# Mutational analysis of a nanobody against a UPF0251 protein

A binder at this site must cover nonpolar side chains while satisfying the acidic and basic groups beside them, since burying a charge without a partner is costly. The target is UPF0251 protein SAMN02745220_03821 from Desulfocapsaceae, possibly a single domain of it, and the binder is a nanobody. All structures and binding effects are computed predictions, with no experimental measurement behind them.

Target: MSPRPKKQRNCEGSFCGQAYKPTGTPLKDLKQIELHRDELEALRLCDSEGLTQEEAGARMGVSRGTIQRILTVARKKTSTSLARGYAIIFVSDEE

Starting nanobody: QVQLQESGGGLVQPGGSLRLSCAASGLTSRYYSMSWYRQAPGKERELVATTSTGYGETQYADSVKGRFTISRDNAKNTVSLQMNSLKPEDTAVYYCNLYRFRFGDTDDYWGQGTQVTVSS

Here is the predicted structure of the unmutated complex.
């Protein structure tokens, strides 16, 4: 009997509680990497939309250096998930 | 829906000071940034100052560093911009912006703007 996911209650946005994963393997049987909201947003702004780190920083209210640190973590998480077949889950980092 | 209301603009002499204020209502999230942008006639809108709730950071455009200070009143969801040592080049409409990002959703809210005129 599985407990309900606690972090979904504190999570915001249409992707909250969703996952990207390999097909054919249940989520409970996969290693899971939590991609936080700021990590997803930095990837979206810089790598999907093509903004500079300075422009992304202006939007997120942080320095270019902070964007670079977030991106470093975000890129490692996503690349590791793809290379090793882990699930990426979207959960609140804190409430 | 989030609503933003700026205040505090006006006419001031070079070297003078003004304090802008922006009050946010209808806000239900705790992770967002608030910023001041400005737009002079015939120019593109440019970032002046920004602050974030989750990171505790503030950033300023190079042209205003040392003269402008952004601050927050958490109890009132209000951000202020203290503008000292004003120059004619600071003349613009100043806009409050709130940028909220959630998993898969982003929201970008703008105030209606407040005029700042620095003239002798």
């Amino acid at each position: 009997m599985s407990p309900r996911p606690k972090k979904q209650r504190n999570c915001e946005g249409s992707f909250c509680g969703q996952a990207y994963k390999p097909t054919g393997t249940p989520l409970k049987d996969l290693k899971q990497i939590e991609l936080h909201r700021d990590e997803l947003e930095a990837l979206r702004l810089c790598d999907s939309e093509g903004l500079t780190q300075e422009e992304a920083g202006a939007r997120m209210g942080v320095s270019r250096g902070t964007i670079q640190r977030i991106l470093t973590v975000a890129r490692k998480k996503t690349s590791t998930s793809l290379a090793r077949g882990y699930a990426i889950i979207f959960v609140s980092d804190e409430e | 829906q989030v609503q933003l209301q700026e205040s505090g603009g006006g006419l001031v002499q070079p070297g003078g000071s003004l304090r802008l204020s922006c009050a946010a209502s209808g806000l239900t999230s705790r992770y967002y940034s608030m910023s001041w942008y400005r737009q002079a006639p015939g120019k593109e809108r440019e970032l002046v100052a920004t602050t974030s709730t989750g990171y505790g950071e503030t950033q300023y455009a190079d042209s205003v560093k040392g003269r402008f200070t952004i601050s927050r009143d958490n109890a009132k969801n209000t951000v202020s911009l203290q503008m000292n040592s004003l120059k004619p080049e600071d003349t613009a409409v100043y806009y409050c912006n709130l940028y909220r990002f959630r998993f898969g959703d982003t929201d970008d809210y703008w105030g209606q703007g407040t005029q700042v005129t620095v003239s002798s």

Numbering is sequential along each chain rather than by an antibody scheme. A script chooses the mutations, all in the nanobody, and each design is built from and compared with the incumbent, the best design so far.

## Aspartate in place of Ser33, phenylalanine in place of Tyr99

This design is a far poorer predicted binder. In the incumbent, Ser33 of CDR1 hydrogen-bonds to the backbone of target Arg59, and Tyr99 of CDR3 to target Glu41 and Arg44. Losing either hydroxyl could matter, but the variant has no reliable pose to inspect.

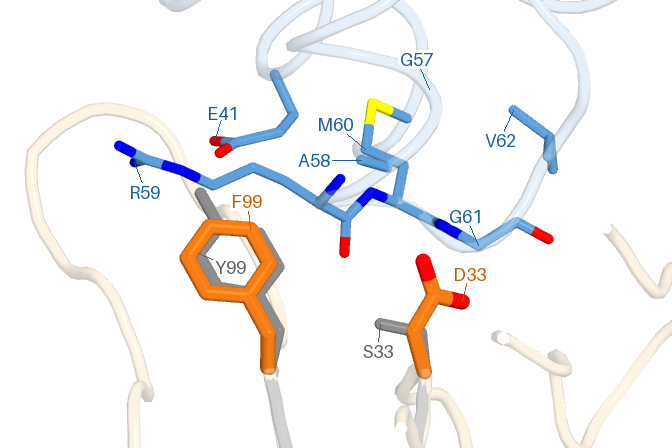
Asp33 and Phe99, laid onto the earlier pose near target Glu41, Arg59 and Met60, with old side chains gray, new ones orange and target residues blue. These views use one predicted model apiece and draw its polar contacts as dashes; only those that persist from model to model count as bonds in the text.

## Isoleucine in place of Thr28, proline in place of Ser29, isoleucine in place of Tyr99

The predicted effect is strongly negative. Proline lacks the hydroxyl of Ser29, which bonds to target Glu12, and isoleucine has neither the ring nor the hydroxyl of Tyr99. The binding geometry becomes uncertain, leaving the cause unresolved.

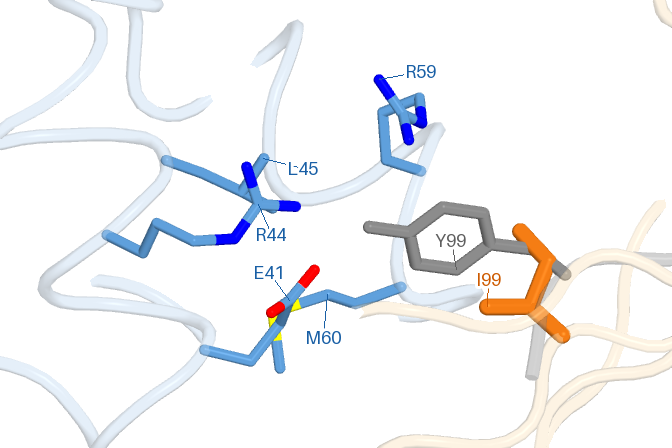
Isoleucine in place of Tyr99, with target Glu41, Arg44 and Arg59.

## Asparagine in place of Ser29, phenylalanine in place of Ser52

The design is far inferior by the score. Asn29 loses the hydrogen bond to target Glu12. In CDR2, Phe52 trades a bond to the backbone of target Gly61 for packing on target Met60, Gly61 and Val62, while nanobody Tyr55 stops packing on target Asp38. The ring may be too bulky for this close backbone approach.

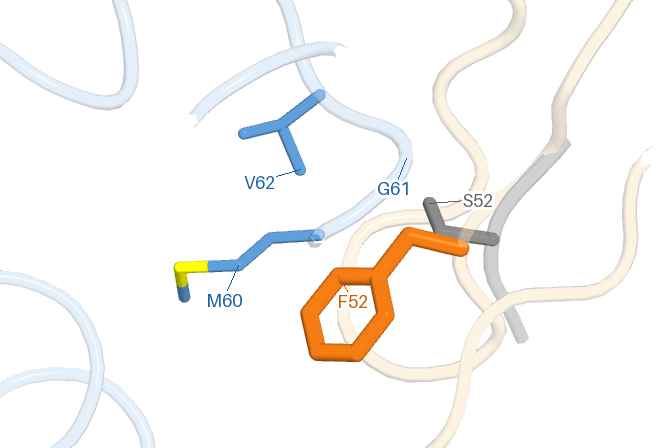
Phenylalanine in place of Ser52, with target Met60, Gly61 and Val62.

## Tyrosine in place of Phe101, asparagine in place of Asp105

These CDR3 mutations are predicted to be neutral. Tyr101 covers target Arg37, Asp38, Glu41 and Met60 as phenylalanine does. Asn105 keeps the hydrogen bonds to target Ser14, which apparently need no negative charge.

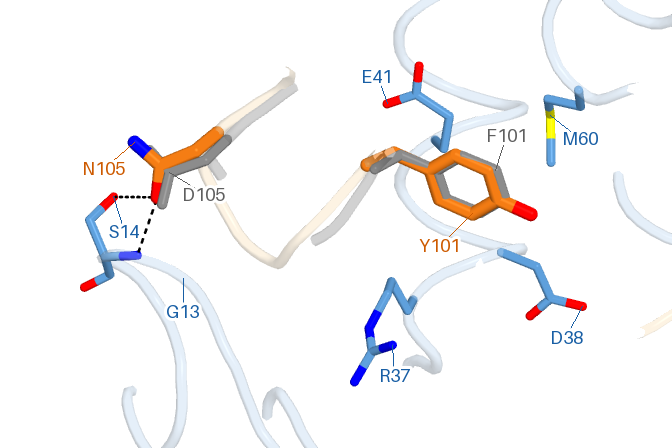
Tyr101 and Asn105, with target Ser14, Arg37, Asp38, Glu41 and Met60.

## Tryptophan in place of Tyr99, arginine in place of Phe101, valine in place of Gly104

A much poorer predicted binder results, with no dependable pose. Two neighboring aromatic contacts change together: tryptophan is bulkier than Tyr99, and arginine replaces a packing ring with a flexible, charged chain. Their effects cannot be separated from that of Val104.

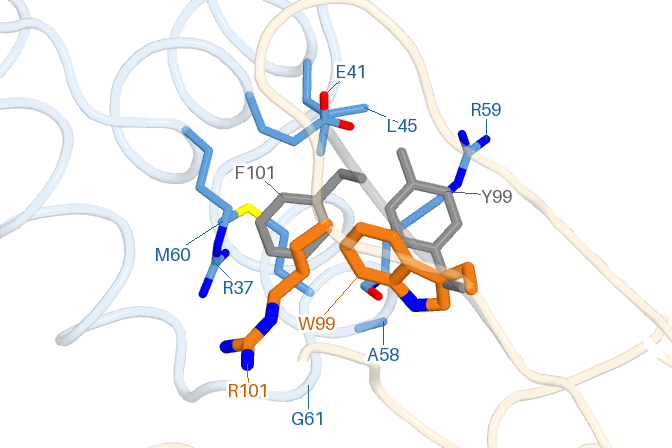
Trp99 and Arg101, laid onto the earlier pose near target Arg37, Glu41, Arg59 and Met60.

## Phenylalanine in place of Tyr55, serine in place of Thr106

The score is essentially unchanged. Phe55 retains the CDR2 packing on target Asp38, Val62, Thr66 and Ile70 but loses the hydrogen bond to Asp38, while Ser106 gains one to target Arg44. Either both bonds matter little or they offset each other.

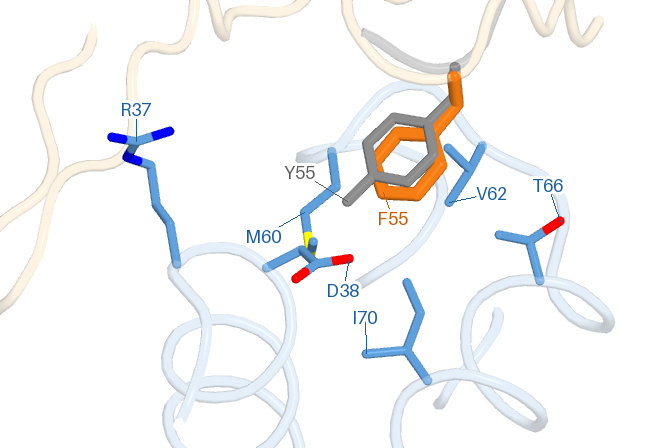
Phenylalanine in place of Tyr55, with target Asp38, Val62, Thr66 and Ile70.

## Alanine in place of Ser33, phenylalanine in place of Gly54, aspartate in place of Thr106

This combination is predicted to be deleterious. Ala33 loses the bond to the backbone of target Arg59, and Phe54 only grazes target Asp38. Asp106 forms a salt bridge with target Arg44, but repulsion from nearby target Glu41 may cancel the benefit.

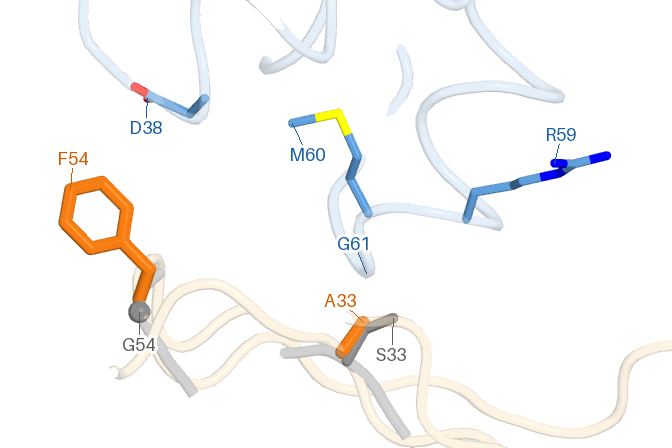
Ala33 and Phe54, with target Asp38, Arg59 and Met60.

## Tryptophan in place of Tyr31, isoleucine in place of Glu57

The predicted effect is large and negative. Trp31 adds packing on target Asp38, but Ile57 cannot reproduce the glutamate's CDR2 hydrogen bonds to target Ser63 and Thr66. Nanobody Ser33, Leu47 and Thr50 also lose packing, suggesting a wider disturbance that new polar contacts elsewhere do not repay.

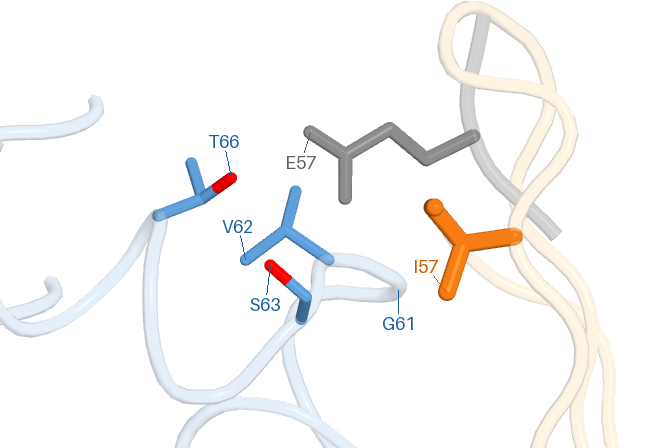
Isoleucine in place of Glu57, with target Val62, Ser63 and Thr66.

## Arginine in place of Gly54, tryptophan in place of Phe101

This design is a better predicted binder and becomes the incumbent. Where glycine has no steady contact, Arg54 forms a salt bridge with target Asp38. Trp101 preserves the earlier ring packing and adds a hydrogen bond to the same aspartate, as its indole NH allows. Satisfying this carboxylate plausibly explains the gain, though neither mutation is isolated.

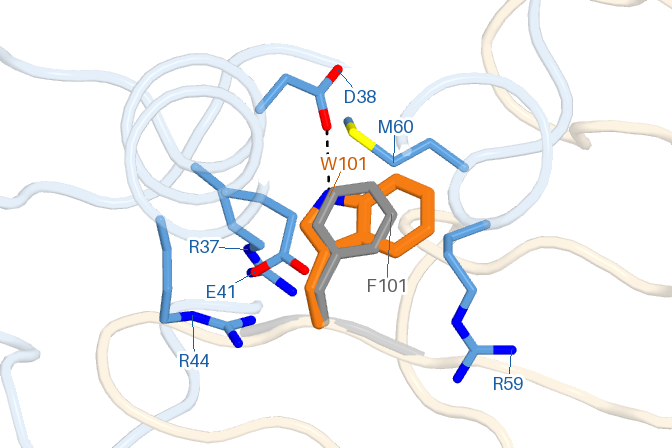
Tryptophan in place of Phe101, with target Arg37, Asp38, Glu41 and Met60.

## Histidine in place of Glu57, histidine in place of Trp101

The pair is predicted to be strongly deleterious, and the nanobody cannot be placed with confidence. Histidine offers less packing surface than Trp101 and may not reproduce the bonds from Glu57 to target Ser63 and Thr66.

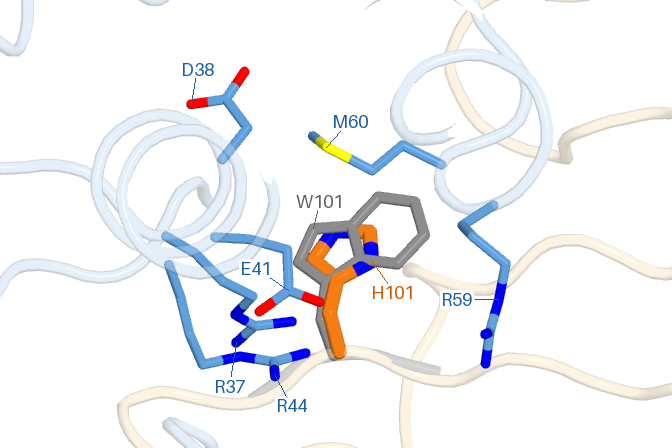
Histidine in place of Trp101, with target Arg37, Asp38, Glu41 and Met60.

## Lysine in place of Arg30, isoleucine in place of Tyr55, phenylalanine in place of Gly104

Superior by the score, this design takes over as the incumbent. Lys30 gives up contact with target Glu95, and Ile55 packs only on target Val62, without tyrosine's bond to target Asp38. Phe104, however, packs on target Gln18 and Phe90, which glycine does not reach. This added burial may outweigh the losses, although it is not tested alone.

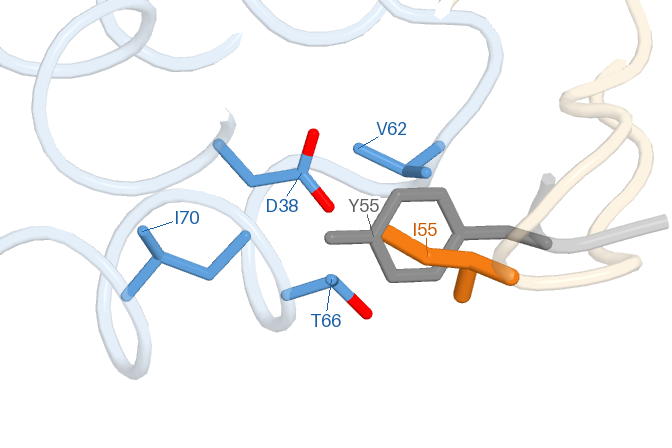
Isoleucine in place of Tyr55, with target Asp38, Val62, Thr66 and Ile70.

## Isoleucine in place of Thr51, arginine in place of Thr58, arginine in place of Tyr99

The predicted effect is sharply negative, and no credible pose emerges. Both threonines merely brush target Gly61, making Tyr99 the likelier source of the loss. Arginine there could pair with target Glu41 but would also face target Arg59.

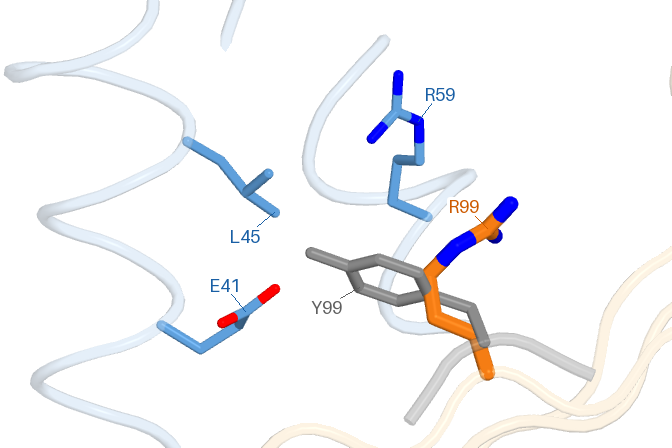
Arginine in place of Tyr99, with target Glu41, Leu45 and Arg59.

## Tyrosine in place of Arg54, glutamate in place of Tyr99

This is a far poorer predicted binder, of uncertain geometry. Tyrosine cannot form the salt bridges that Arg54 makes in the incumbent with target Asp38 and Asp93, and Glu99 would bring a like charge toward target Glu41.

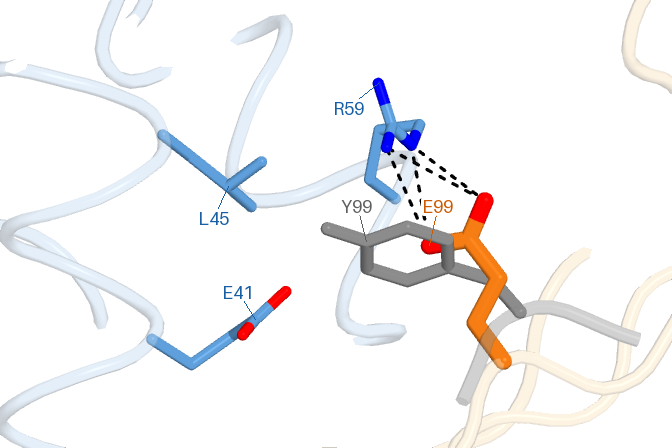
Glutamate in place of Tyr99, with target Glu41, Leu45 and Arg59.

## Tyrosine in place of Arg102, serine in place of Thr106

The predicted effect is neutral. Tyr102 keeps the packing on target Glu12 and the backbone hydrogen bond to target Arg44, so arginine's charge seems dispensable. Ser106 loses packing on Arg44, which gains a backbone bond from nanobody Asp105.

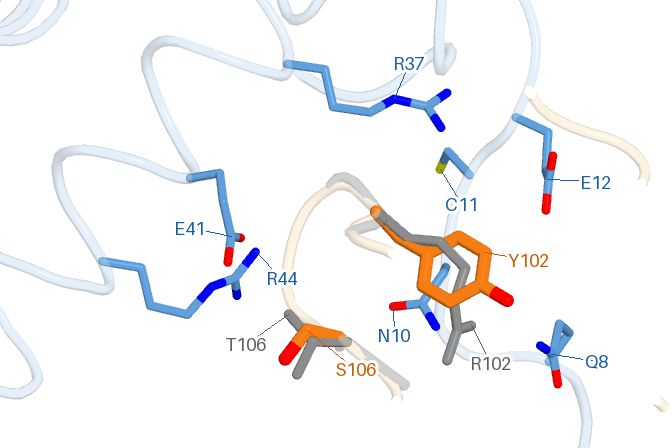
Tyr102 and Ser106, with target Glu12, Glu41 and Arg44.

## Alanine in place of Thr53, tyrosine in place of Arg102, serine in place of Thr106

The design is level with the incumbent by the score. Neither residue at position 53 contacts the target steadily, and Tyr102 and Ser106 behave much as before.

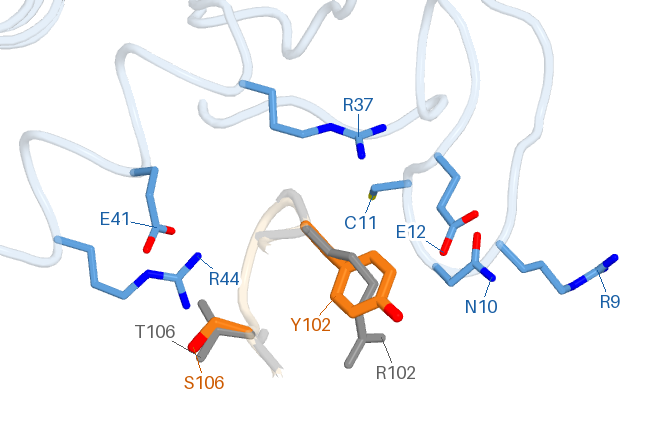
Tyr102 and Ser106 in the design carrying Ala53, with target Glu12, Glu41 and Arg44.

## Tyrosine in place of Arg102, isoleucine in place of Phe103, glycine in place of Asp105

These mutations are predicted to be neutral. Phe103 packs broadly, including on target Cys11, Leu40 and Val91, whereas Ile103 retains only target Arg37 and Phe90. Positions 102 and 103 both lose backbone bonds to target Arg44, while nanobody Trp101 gains one to Arg37. The contacts do not explain why these losses are tolerated.

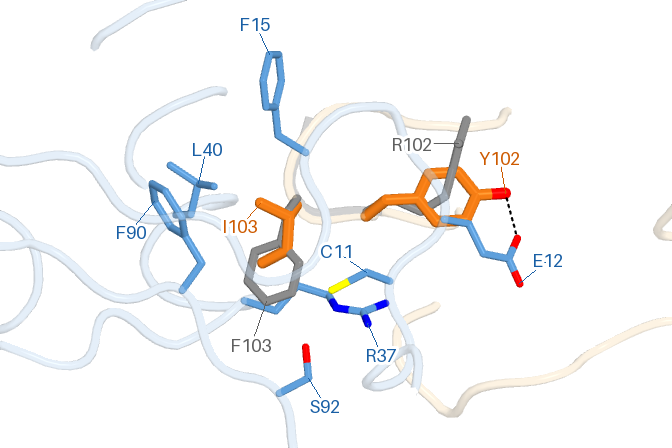
Tyr102 and Ile103, with target Glu12, Arg37, Leu40 and Phe90.

## Leucine in place of Arg54, leucine in place of Ile55

By the score, this design is markedly inferior. Leu54 lays a nonpolar group against target Asp38 and forfeits both salt bridges, a likely cost. Leu55 shifts from target Val62 to Thr66, and nanobody Ser52 exchanges its bond to target Gly61 for one to Met60.

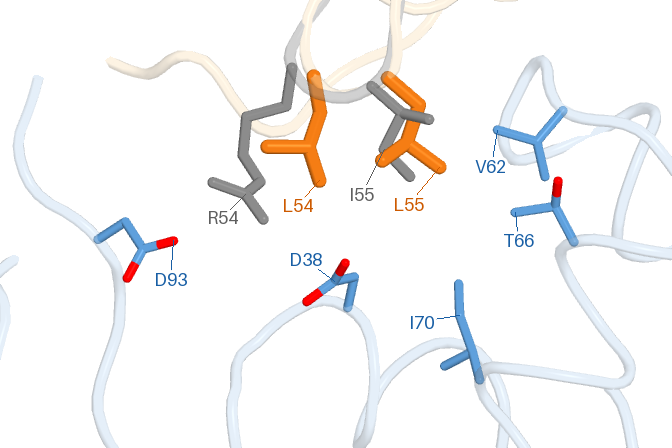
Leu54 and Leu55, with target Asp38, Val62, Thr66 and Asp93.

## Alanine in place of Ser29, histidine in place of Tyr99

The mutations are predicted to be highly deleterious. Ala29 sheds only marginal contacts. His99 hydrogen-bonds to target Glu41 and Arg59 but no longer packs on Glu41, and nanobody Tyr31 and Arg102 each lose a hydrogen bond. Polar contacts alone apparently cannot replace tyrosine's fit.

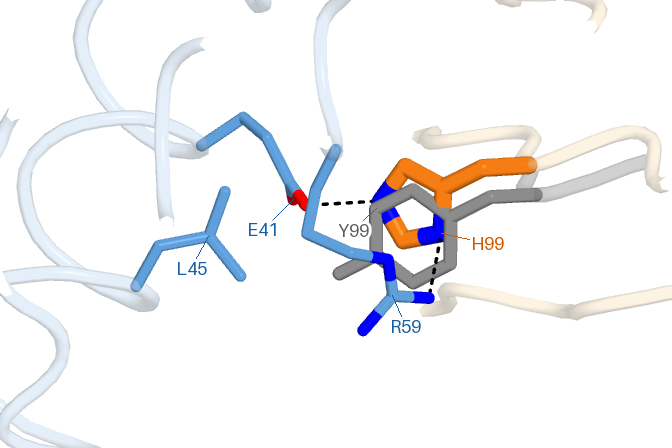
Histidine in place of Tyr99, with target Glu41, Leu45 and Arg59.

## The final design

The best design carries Lys30, Arg54, Ile55, Trp101 and Phe104. It is a far better predicted binder than the start, with a confidently modelled interface.

Final nanobody: QVQLQESGGGLVQPGGSLRLSCAASGLTSKYYSMSWYRQAPGKERELVATTSTRIGETQYADSVKGRFTISRDNAKNTVSLQMNSLKPEDTAVYYCNLYRWRFFDTDDYWGQGTQVTVSS

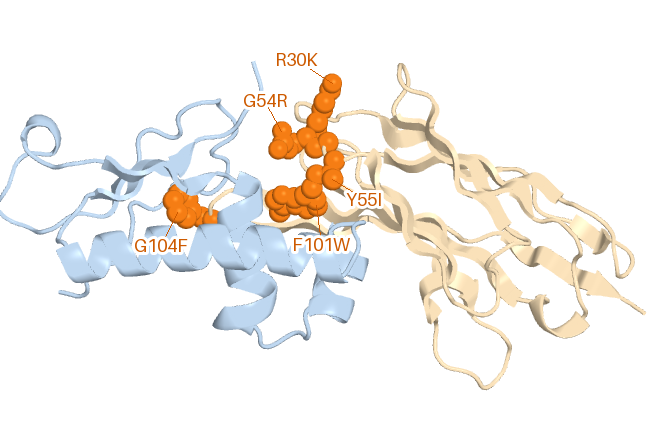
The final complex, with the target pale blue, the nanobody pale orange and side chains differing from the start as orange spheres.

## What the target wants from a binder

The predictions favor aromatic CDR3 residues against the target's charged helical face: tyrosine at nanobody position 99, beside target Glu41 and Arg59, and a large ring at 101, over target Arg37 and Met60. Target Asp38 appears best served by Trp101 and the positive charge of Arg54. Hydrophobic side chains at 103 and 104 suit the surface around target Phe90.

Along the target stretch from Arg59 to Thr66, the models favor small polar residues at nanobody positions 33 and 52 and glutamate at 57. Positions 53, 55, 102 and 105 accept some variation.

Replacing Tyr99 is the clearest thing to avoid, since every design doing so is predicted to be far poorer, although each carries other mutations. The predictions also caution against bulk at 52, removing the charge from Arg54 and disturbing the hydrogen bonds of Glu57.